# Nanobody substitutions at the interface with YcfA-like protein

The target is YcfA-like protein: MSKLPVISGKECIKALKKVGFVVFRQRGSHITMIREDPQCQVTIPNHKTVAKGTLRAIIRQADLTVDEFTKLL

The starting nanobody, numbered sequentially along the chain: QVQLVESGGGSVQAGGSLRLSCAASGKTSSIRIMGWFRQAPGKEREGVAALAVRTGGTYYADSVKGRFTVSLDNAKNTVYLQMNSLKPEDTALYYCAAVVFSGSIGYFVDQYSYWGQGTQVTVSA

Predicted complex (target, then binder):
Amino acid sequence: MSKLPVISGKECIKALKKVGFVVFRQRGSHITMIREDPQCQVTIPNHKTVAKGTLRAIIRQADLTVDEFTKLL
Amino acid sequence: QVQLVESGGGSVQAGGSLRLSCAASGKTSSIRIMGWFRQAPGKEREGVAALAVRTGGTYYADSVKGRFTVSLDNAKNTVYLQMNSLKPEDTALYYCAAVVFSGSIGYFVDQYSYWGQGTQVTVSA
């Protein structure tokens, strides 16, 4: 909790691209990204600020620690 | 560095089928993901189907699951989109795309996307 960054959806998308996620589709404010290996699909709310609970779920789904994710920022 | 040429678009009545092809040339050994996107008038371009070249994993938009199948012929460097049970809502310009990774070792990769010019699919009621 205390280490979780406050970031936008765009910053989250940019970070995940560095570890092999690619944008697959957008519907409204939500962007779906896919990674080939390990196979993964995540959805990012493309808002000015990503809610903390949502960001934690995205990081977990991507098989990253908060520290690992923060290094991508 | 990668060129993509789509073919197979056309007009069909609802319930019909079409098969799109996308032939890749150039530095094709570096392609990691190939896929199909579409753009209808007044809408954003959206992913339809994608295939991970190394693993064979496939990804589909919910609206096309069970109707569309993406596949790859490695010998021809060609990805296909088999479109069955077509609906008027599938009317769009369909693009082939390929994603290439390069760059830093470890967790850091650079991405480059290559796009075809598109092939029109029109589905009449």

All structures and binding outcomes here are computed predictions, not measurements.

## CDR3 and neighboring CDR2 positions

The first mutant, Y107N, replaces a CDR3 tyrosine that only grazes target Lys18. Relative to the starting design, which is the initial incumbent, it is predicted to bind about the same and is not kept. Asn107 brushes the same lysine, suggesting that the ring contributes little.

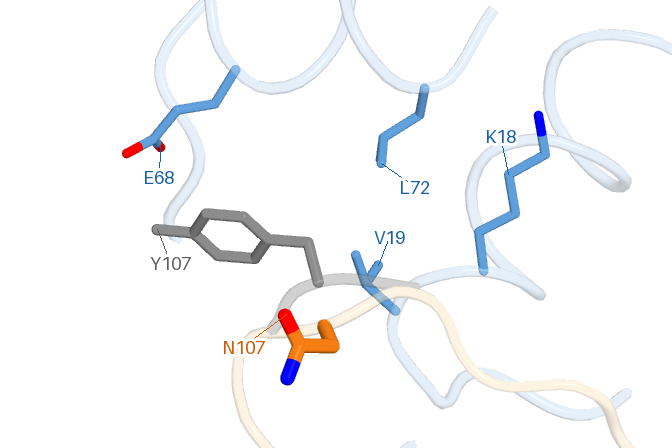
Y107N near target Lys18 and Val19, with the old side chain in gray, the new one in orange and target residues in blue. Each close-up shows one of several predicted models, with close polar atoms joined by dashes; the text follows the consensus of the predictions, so the two can differ.

F101D removes a CDR3 ring that rests on target Gly20 and Val22. The substitution is modelled as roughly binding-neutral, and the incumbent stays. Asp101 makes no lasting contact, and binder Ile33, Phe37 and Phe108 lose packing. New hydrogen bonds from binder Arg32 and Gln111 to the backbone of target Gly20 and Val23, respectively, may compensate.

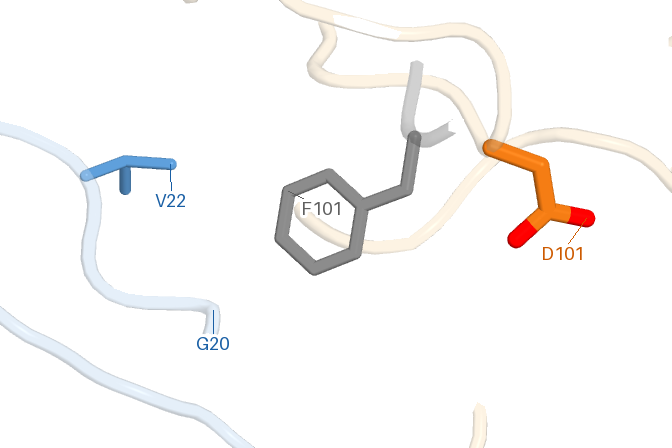
F101D beside target Gly20 and Val22.

V99T/Y107L alters two CDR3 residues: Val99, which packs against target Val22, and the peripheral Tyr107. As far as predicted binding goes, the pair is strongly detrimental. The mutant cannot be placed reliably on the target. A hydroxyl may be unwelcome in a valine-to-valine contact, but the two effects are not separated.

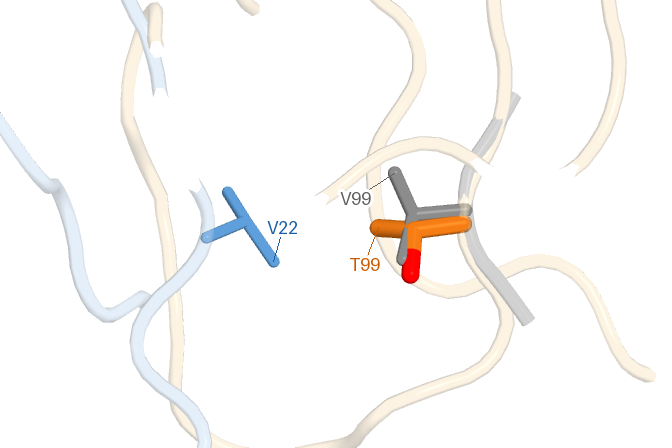
V99T beside target Val22, with the mutant laid onto the earlier pose.

R54M/F108W changes CDR2 Arg54, marginally in contact with target Glu36, and CDR3 Phe108, which lies against target Lys18 and Leu72. Computed affinity falls relative to the incumbent. Met54 has no stable partner, and Trp108 retains only Lys18. Binder Val109 loses its backbone hydrogen bond to that lysine, while binder Ile33 and Phe37 lose packing. Either the larger ring or the missing charge could be responsible.

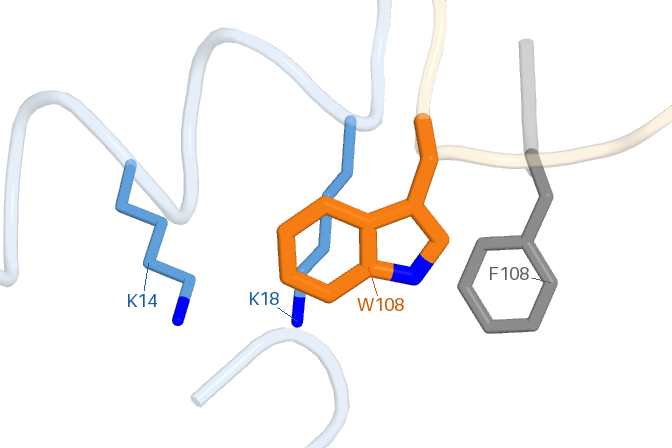
F108W near target Lys14 and Lys18, with the old binder laid onto the new pose.

In A52K/Q111W, CDR2 Ala52 starts out against target Glu36, while CDR3 Gln111 touches target Lys17 and hydrogen-bonds to the backbone of Lys17 and Phe21. The result is expected to be a far looser binder than the incumbent. No dependable complex emerges. Both replacements add bulk, and tryptophan cannot reproduce the glutamine amide's bonding, though neither can be blamed alone.

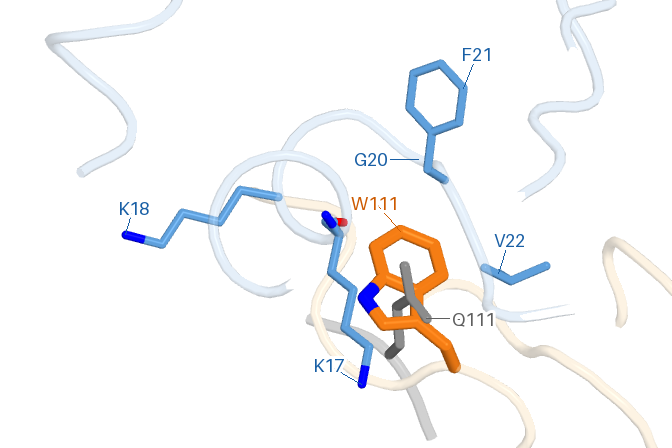
Q111W near target Lys17, Gly20 and Phe21, with the mutant laid onto the earlier pose.

V99N changes only the CDR3 valine that meets target Val22. Relative to the incumbent, it is predicted to bind worse. Its placement on the target is uncertain. Together with the Thr99 mutant, this suggests that the position needs a nonpolar side chain.

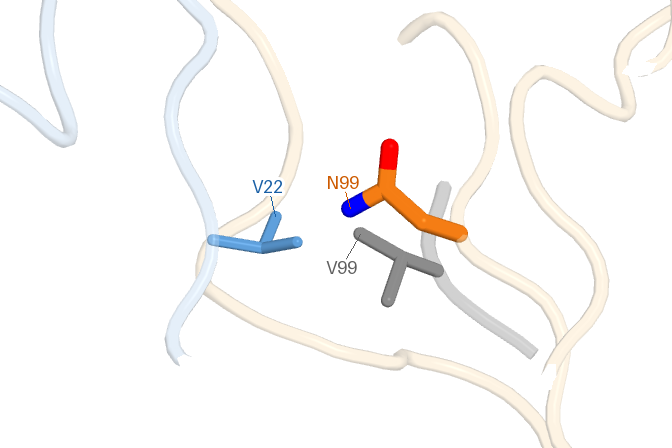
V99N beside target Val22.

## CDR1 and CDR2 around target Glu36, with CDR3 positions

A52V enlarges the small CDR2 side chain that touches target Glu36. It is a predicted gain for binding and becomes the incumbent. Val52 keeps the contact, binder Ile33 now also reaches Glu36, and binder Tyr59 adds packing and a backbone hydrogen bond at target Cys40. The extra methyl groups plausibly fill space along the nonpolar part of the glutamate and settle the loop.

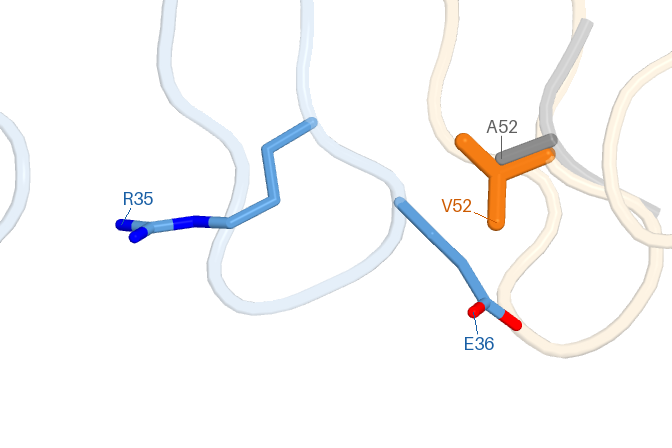
A52V beside target Arg35 and Glu36.

R32S/Y59N shortens two well-connected residues. CDR1 Arg32 forms a salt bridge with target Glu36. CDR2 Tyr59 contacts target Phe24, Ile34, Gln39 and Cys40 and hydrogen-bonds to the backbone of Arg35 and Cys40. For modelled binding, the combination is severely detrimental. No credible binding mode remains, probably because the short replacements cannot reach these partners, though each one's share is unknown.

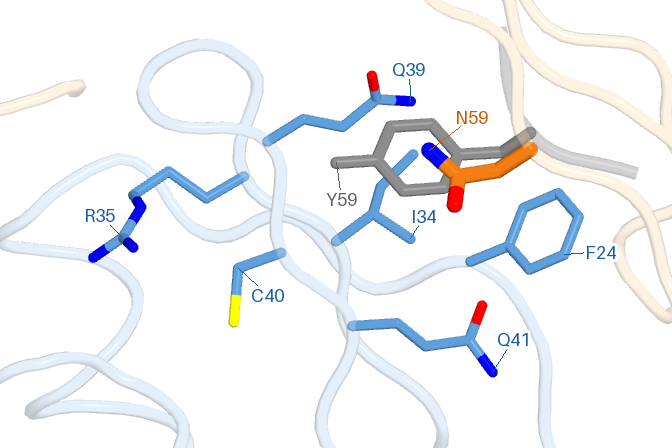
Y59N among target Phe24, Ile34, Arg35, Gln39 and Cys40.

Y107K puts a positive charge in place of the CDR3 ring that skims target Lys18. Predicted affinity falls below the incumbent's. Lys107 finds no regular partner, and binder Ile33 loses target Val22. Because uncharged asparagine is tolerated here, repulsion from target Lys17 and Lys18 is a possible cause.

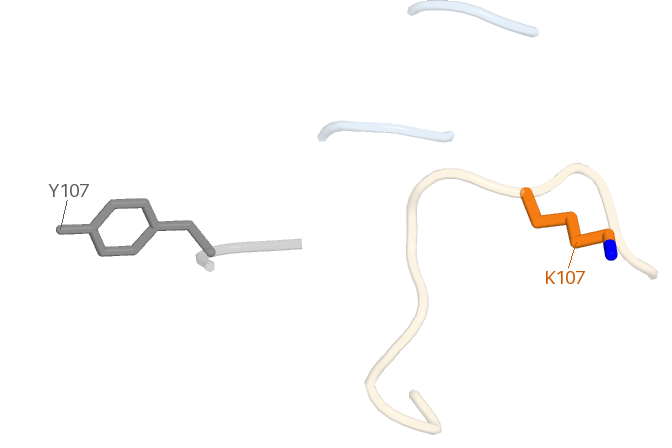
Y107K, with the old binder laid onto the new pose and no target residue close enough to draw.

Y59R/F101Y exchanges the extensively bonded CDR2 tyrosine and adds a hydroxyl to the CDR3 ring on target Gly20 and Val22. The resulting nanobody is computed to be a much looser binder than the incumbent. Its orientation on the target is unresolved. Position 101 tolerates aspartate, so suspicion falls on the loss of Tyr59's ring and hydroxyl, although that substitution is not isolated.

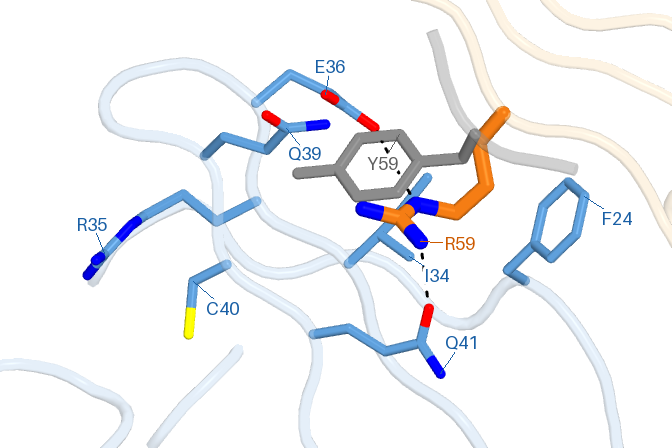
Y59R among target Phe24, Ile34, Arg35, Gln39 and Cys40.

R32L replaces only the CDR1 arginine that lies along target Glu36 and pairs with its charge. Relative to the incumbent, it is expected to bind far worse. No trustworthy complex is obtained. Leucine offers packing but no charge, so the salt bridge appears important, consistent with the Ser32 mutant.

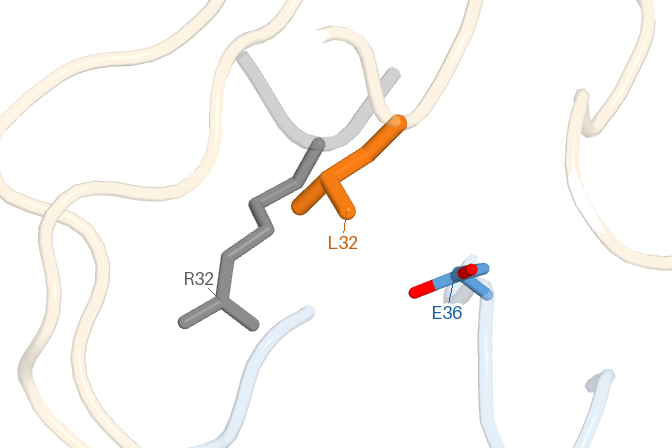
R32L beside target Glu36.

F101E/Q111T alters the CDR3 ring on target Gly20 and Val22 and the glutamine bonded to the backbone of target Lys17 and Phe21. The pair is a large predicted loss for binding. The mutant has no well-defined position on the target. Threonine may be too short to make the glutamine's bonds, a likelier cause than Glu101 given the tolerance of Asp101.

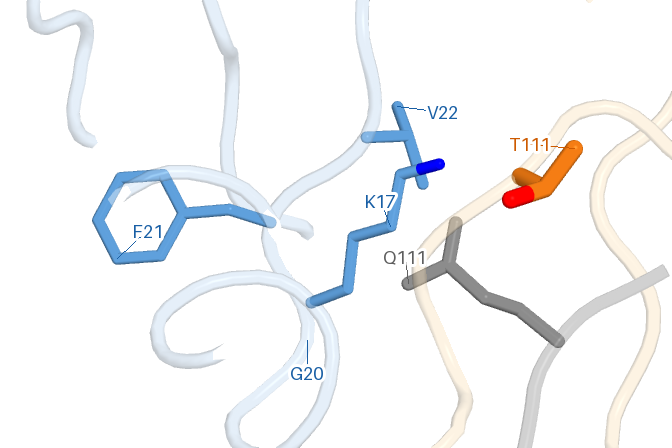
Q111T near target Lys17, Gly20 and Phe21, with the mutant laid onto the earlier pose.

## The loops at the core and rim of the interface

Y112F removes the hydroxyl from a CDR3 tyrosine that has no consistent target contact. As far as computed binding goes, it is beneficial and is carried forward with A52V. Phe112 packs against target Val22, while binder Ile33 releases that valine and binder Phe101 leaves the interface. Binder Gln111 gains contact with Val22 and a hydrogen bond to the backbone of target Val23, and binder Tyr59 reaches target Gln41. Without its hydroxyl, the ring probably fits this nonpolar patch more easily.

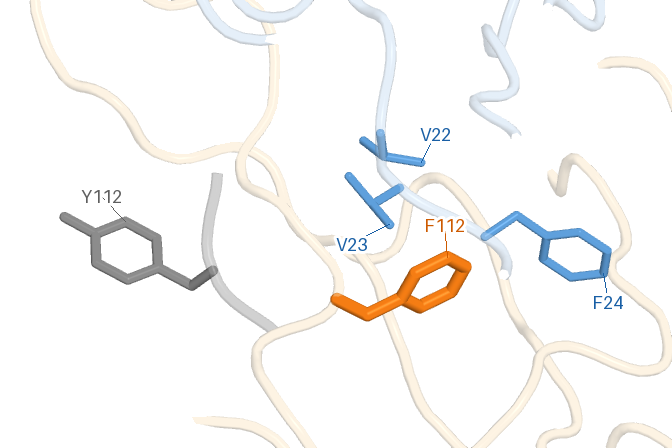
Y112F near target Val22, Val23 and Phe24, with the old binder laid onto the new pose.

F108L trades the CDR3 ring lying on target Lys18 for a smaller aliphatic group. Modelled affinity stays about level, and the incumbent is retained. Leu108 preserves the contact, so aromaticity seems unnecessary here.

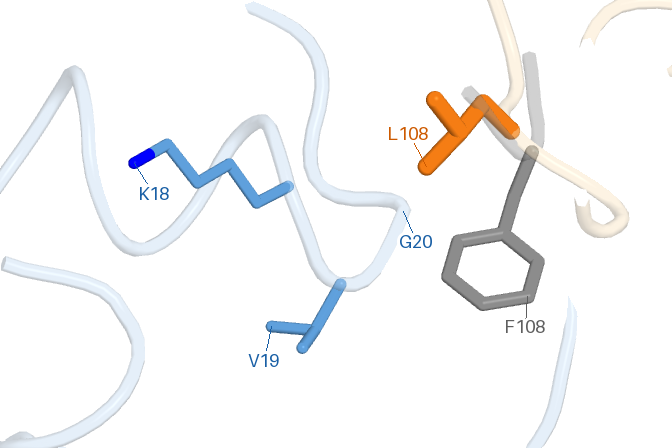
F108L near target Lys18, Val19 and Gly20.

V52N makes the CDR2 residue against target Glu36 polar. The mutant is predicted to be a far looser binder than the incumbent. Asn52 still touches Glu36 and even hydrogen-bonds to its backbone, but binder Tyr59 loses both interactions with target Cys40. The new bond apparently cannot repay that loss and the cost of stripping water from an amide.

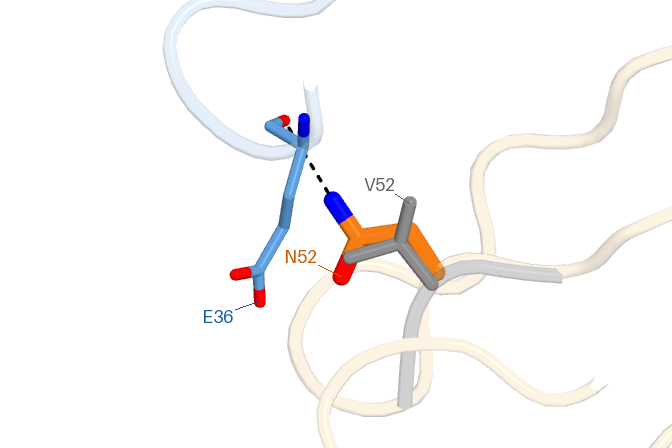
V52N beside target Glu36.

Y107K is now tested in the Phe112 background, where CDR3 Tyr107 has no persistent target contact. Relative to the incumbent, it is expected to bind worse. Lys107 also stays clear of the target, yet binder Gln111 loses its packing on target Lys17 and Val22 and its bond to the Phe21 backbone. The effect seems indirect, perhaps because repulsion shifts the loop.

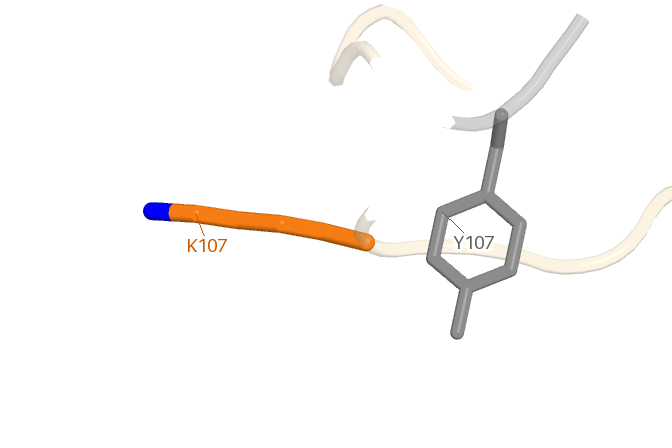
Y107K in the Phe112 background, with the old binder laid onto the new pose and no target residue in range.

M34L changes a CDR1 methionine that does not engage the target. It is computed to be essentially binding-neutral and is not adopted. Leu34 likewise makes no lasting contact, as suits a conservative exchange outside the interface.

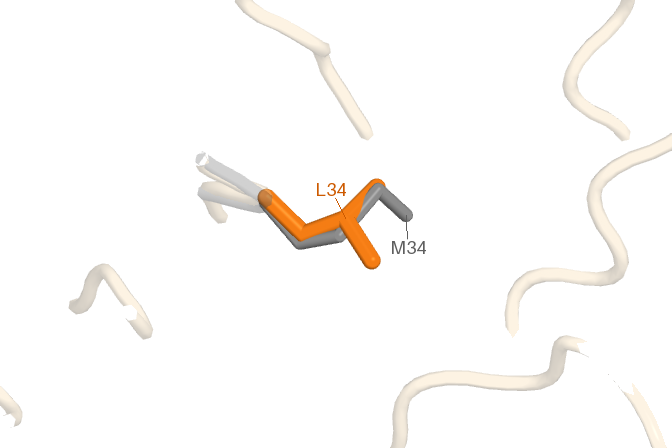
M34L, with no target residue close enough to draw.

V100T adds polarity at a CDR3 position with no regular target partner. For predicted binding it is about neutral, so the incumbent stands. Thr100 also remains unengaged, which may explain why polarity is tolerated here but apparently not at neighboring position 99.

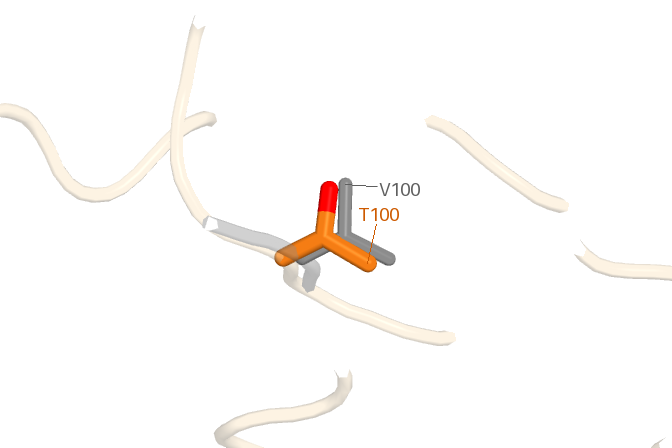
V100T, with no target residue near enough to show.

F101E/F108L replaces two CDR3 rings: Phe101, now away from the target, and Phe108, on target Lys18. Computed affinity rises, and both substitutions are kept. Leu108 moves onto target Gly20, binder Tyr107 gains packing against target Lys17, and Glu101 makes no stable contact. F108L alone is neutral in this background, so the gain seems to need Glu101, by itself or in combination. Long-range attraction to the target's basic residues is possible, but the contacts do not establish a cause.

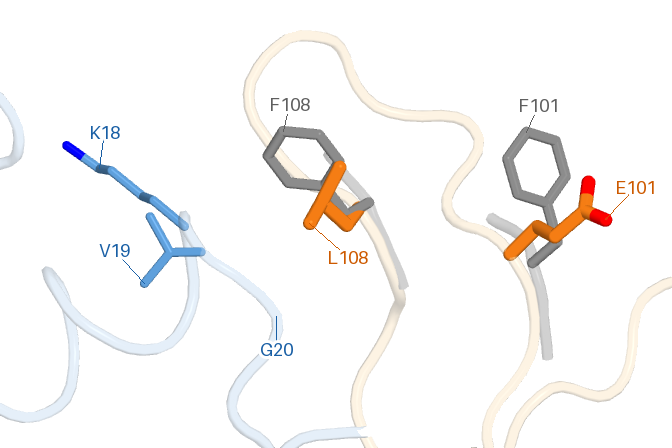
F101E/F108L, shown with target Lys18, Val19 and Gly20.

## The complex and the target's preferences

The best design overall carries A52V/F101E/F108L/Y112F. It has a confidently modelled interface and is predicted to bind far better than the starting nanobody.

Its sequence is: QVQLVESGGGSVQAGGSLRLSCAASGKTSSIRIMGWFRQAPGKEREGVAALVVRTGGTYYADSVKGRFTVSLDNAKNTVYLQMNSLKPEDTALYYCAAVVESGSIGYLVDQFSYWGQGTQVTVSA

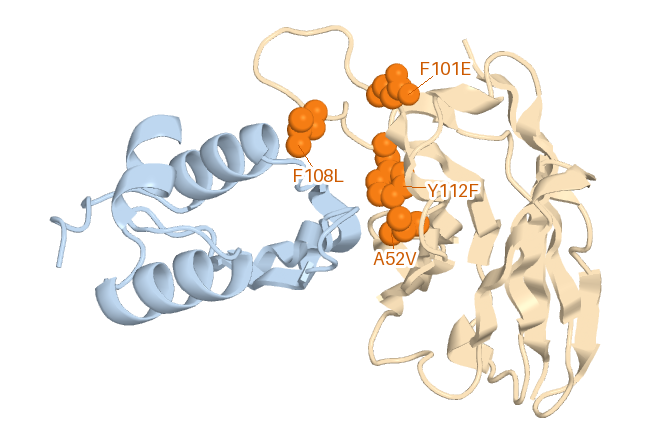
The whole final complex, with the target in pale blue, the binder in pale orange and side chains that differ from the start as orange spheres.

Around target Glu36, the predictions favor a positively charged arginine at binder position 32 and a compact, nonpolar valine at 52. Binder Tyr59 spans target Ile34 and Gln39 to Gln41 while bonding to the backbone of Arg35 and Cys40. Target Val22 is best served by nonpolar Val99 and Phe112 of the binder, alongside Gln111, which bonds to the backbone of target Phe21 and Val23. The evidence for Tyr59 and Gln111 comes from their contacts and from double mutants only.

The binder's framework also contributes, although it is never varied. Phe37, with CDR2 Ala50, packs against target Phe24, Gly47 bonds to target Phe24 and Arg25, and Glu46 forms salt bridges with target Arg25 and Arg27.

Binder positions 34, 100, 101 and 108 allow more freedom, with Glu101 and Leu108 favored as a pair. The predictions argue against removing the charge of Arg32, placing polar side chains at 52 or 99, replacing Tyr59 or Gln111, and putting lysine at 107, near the target's own lysines.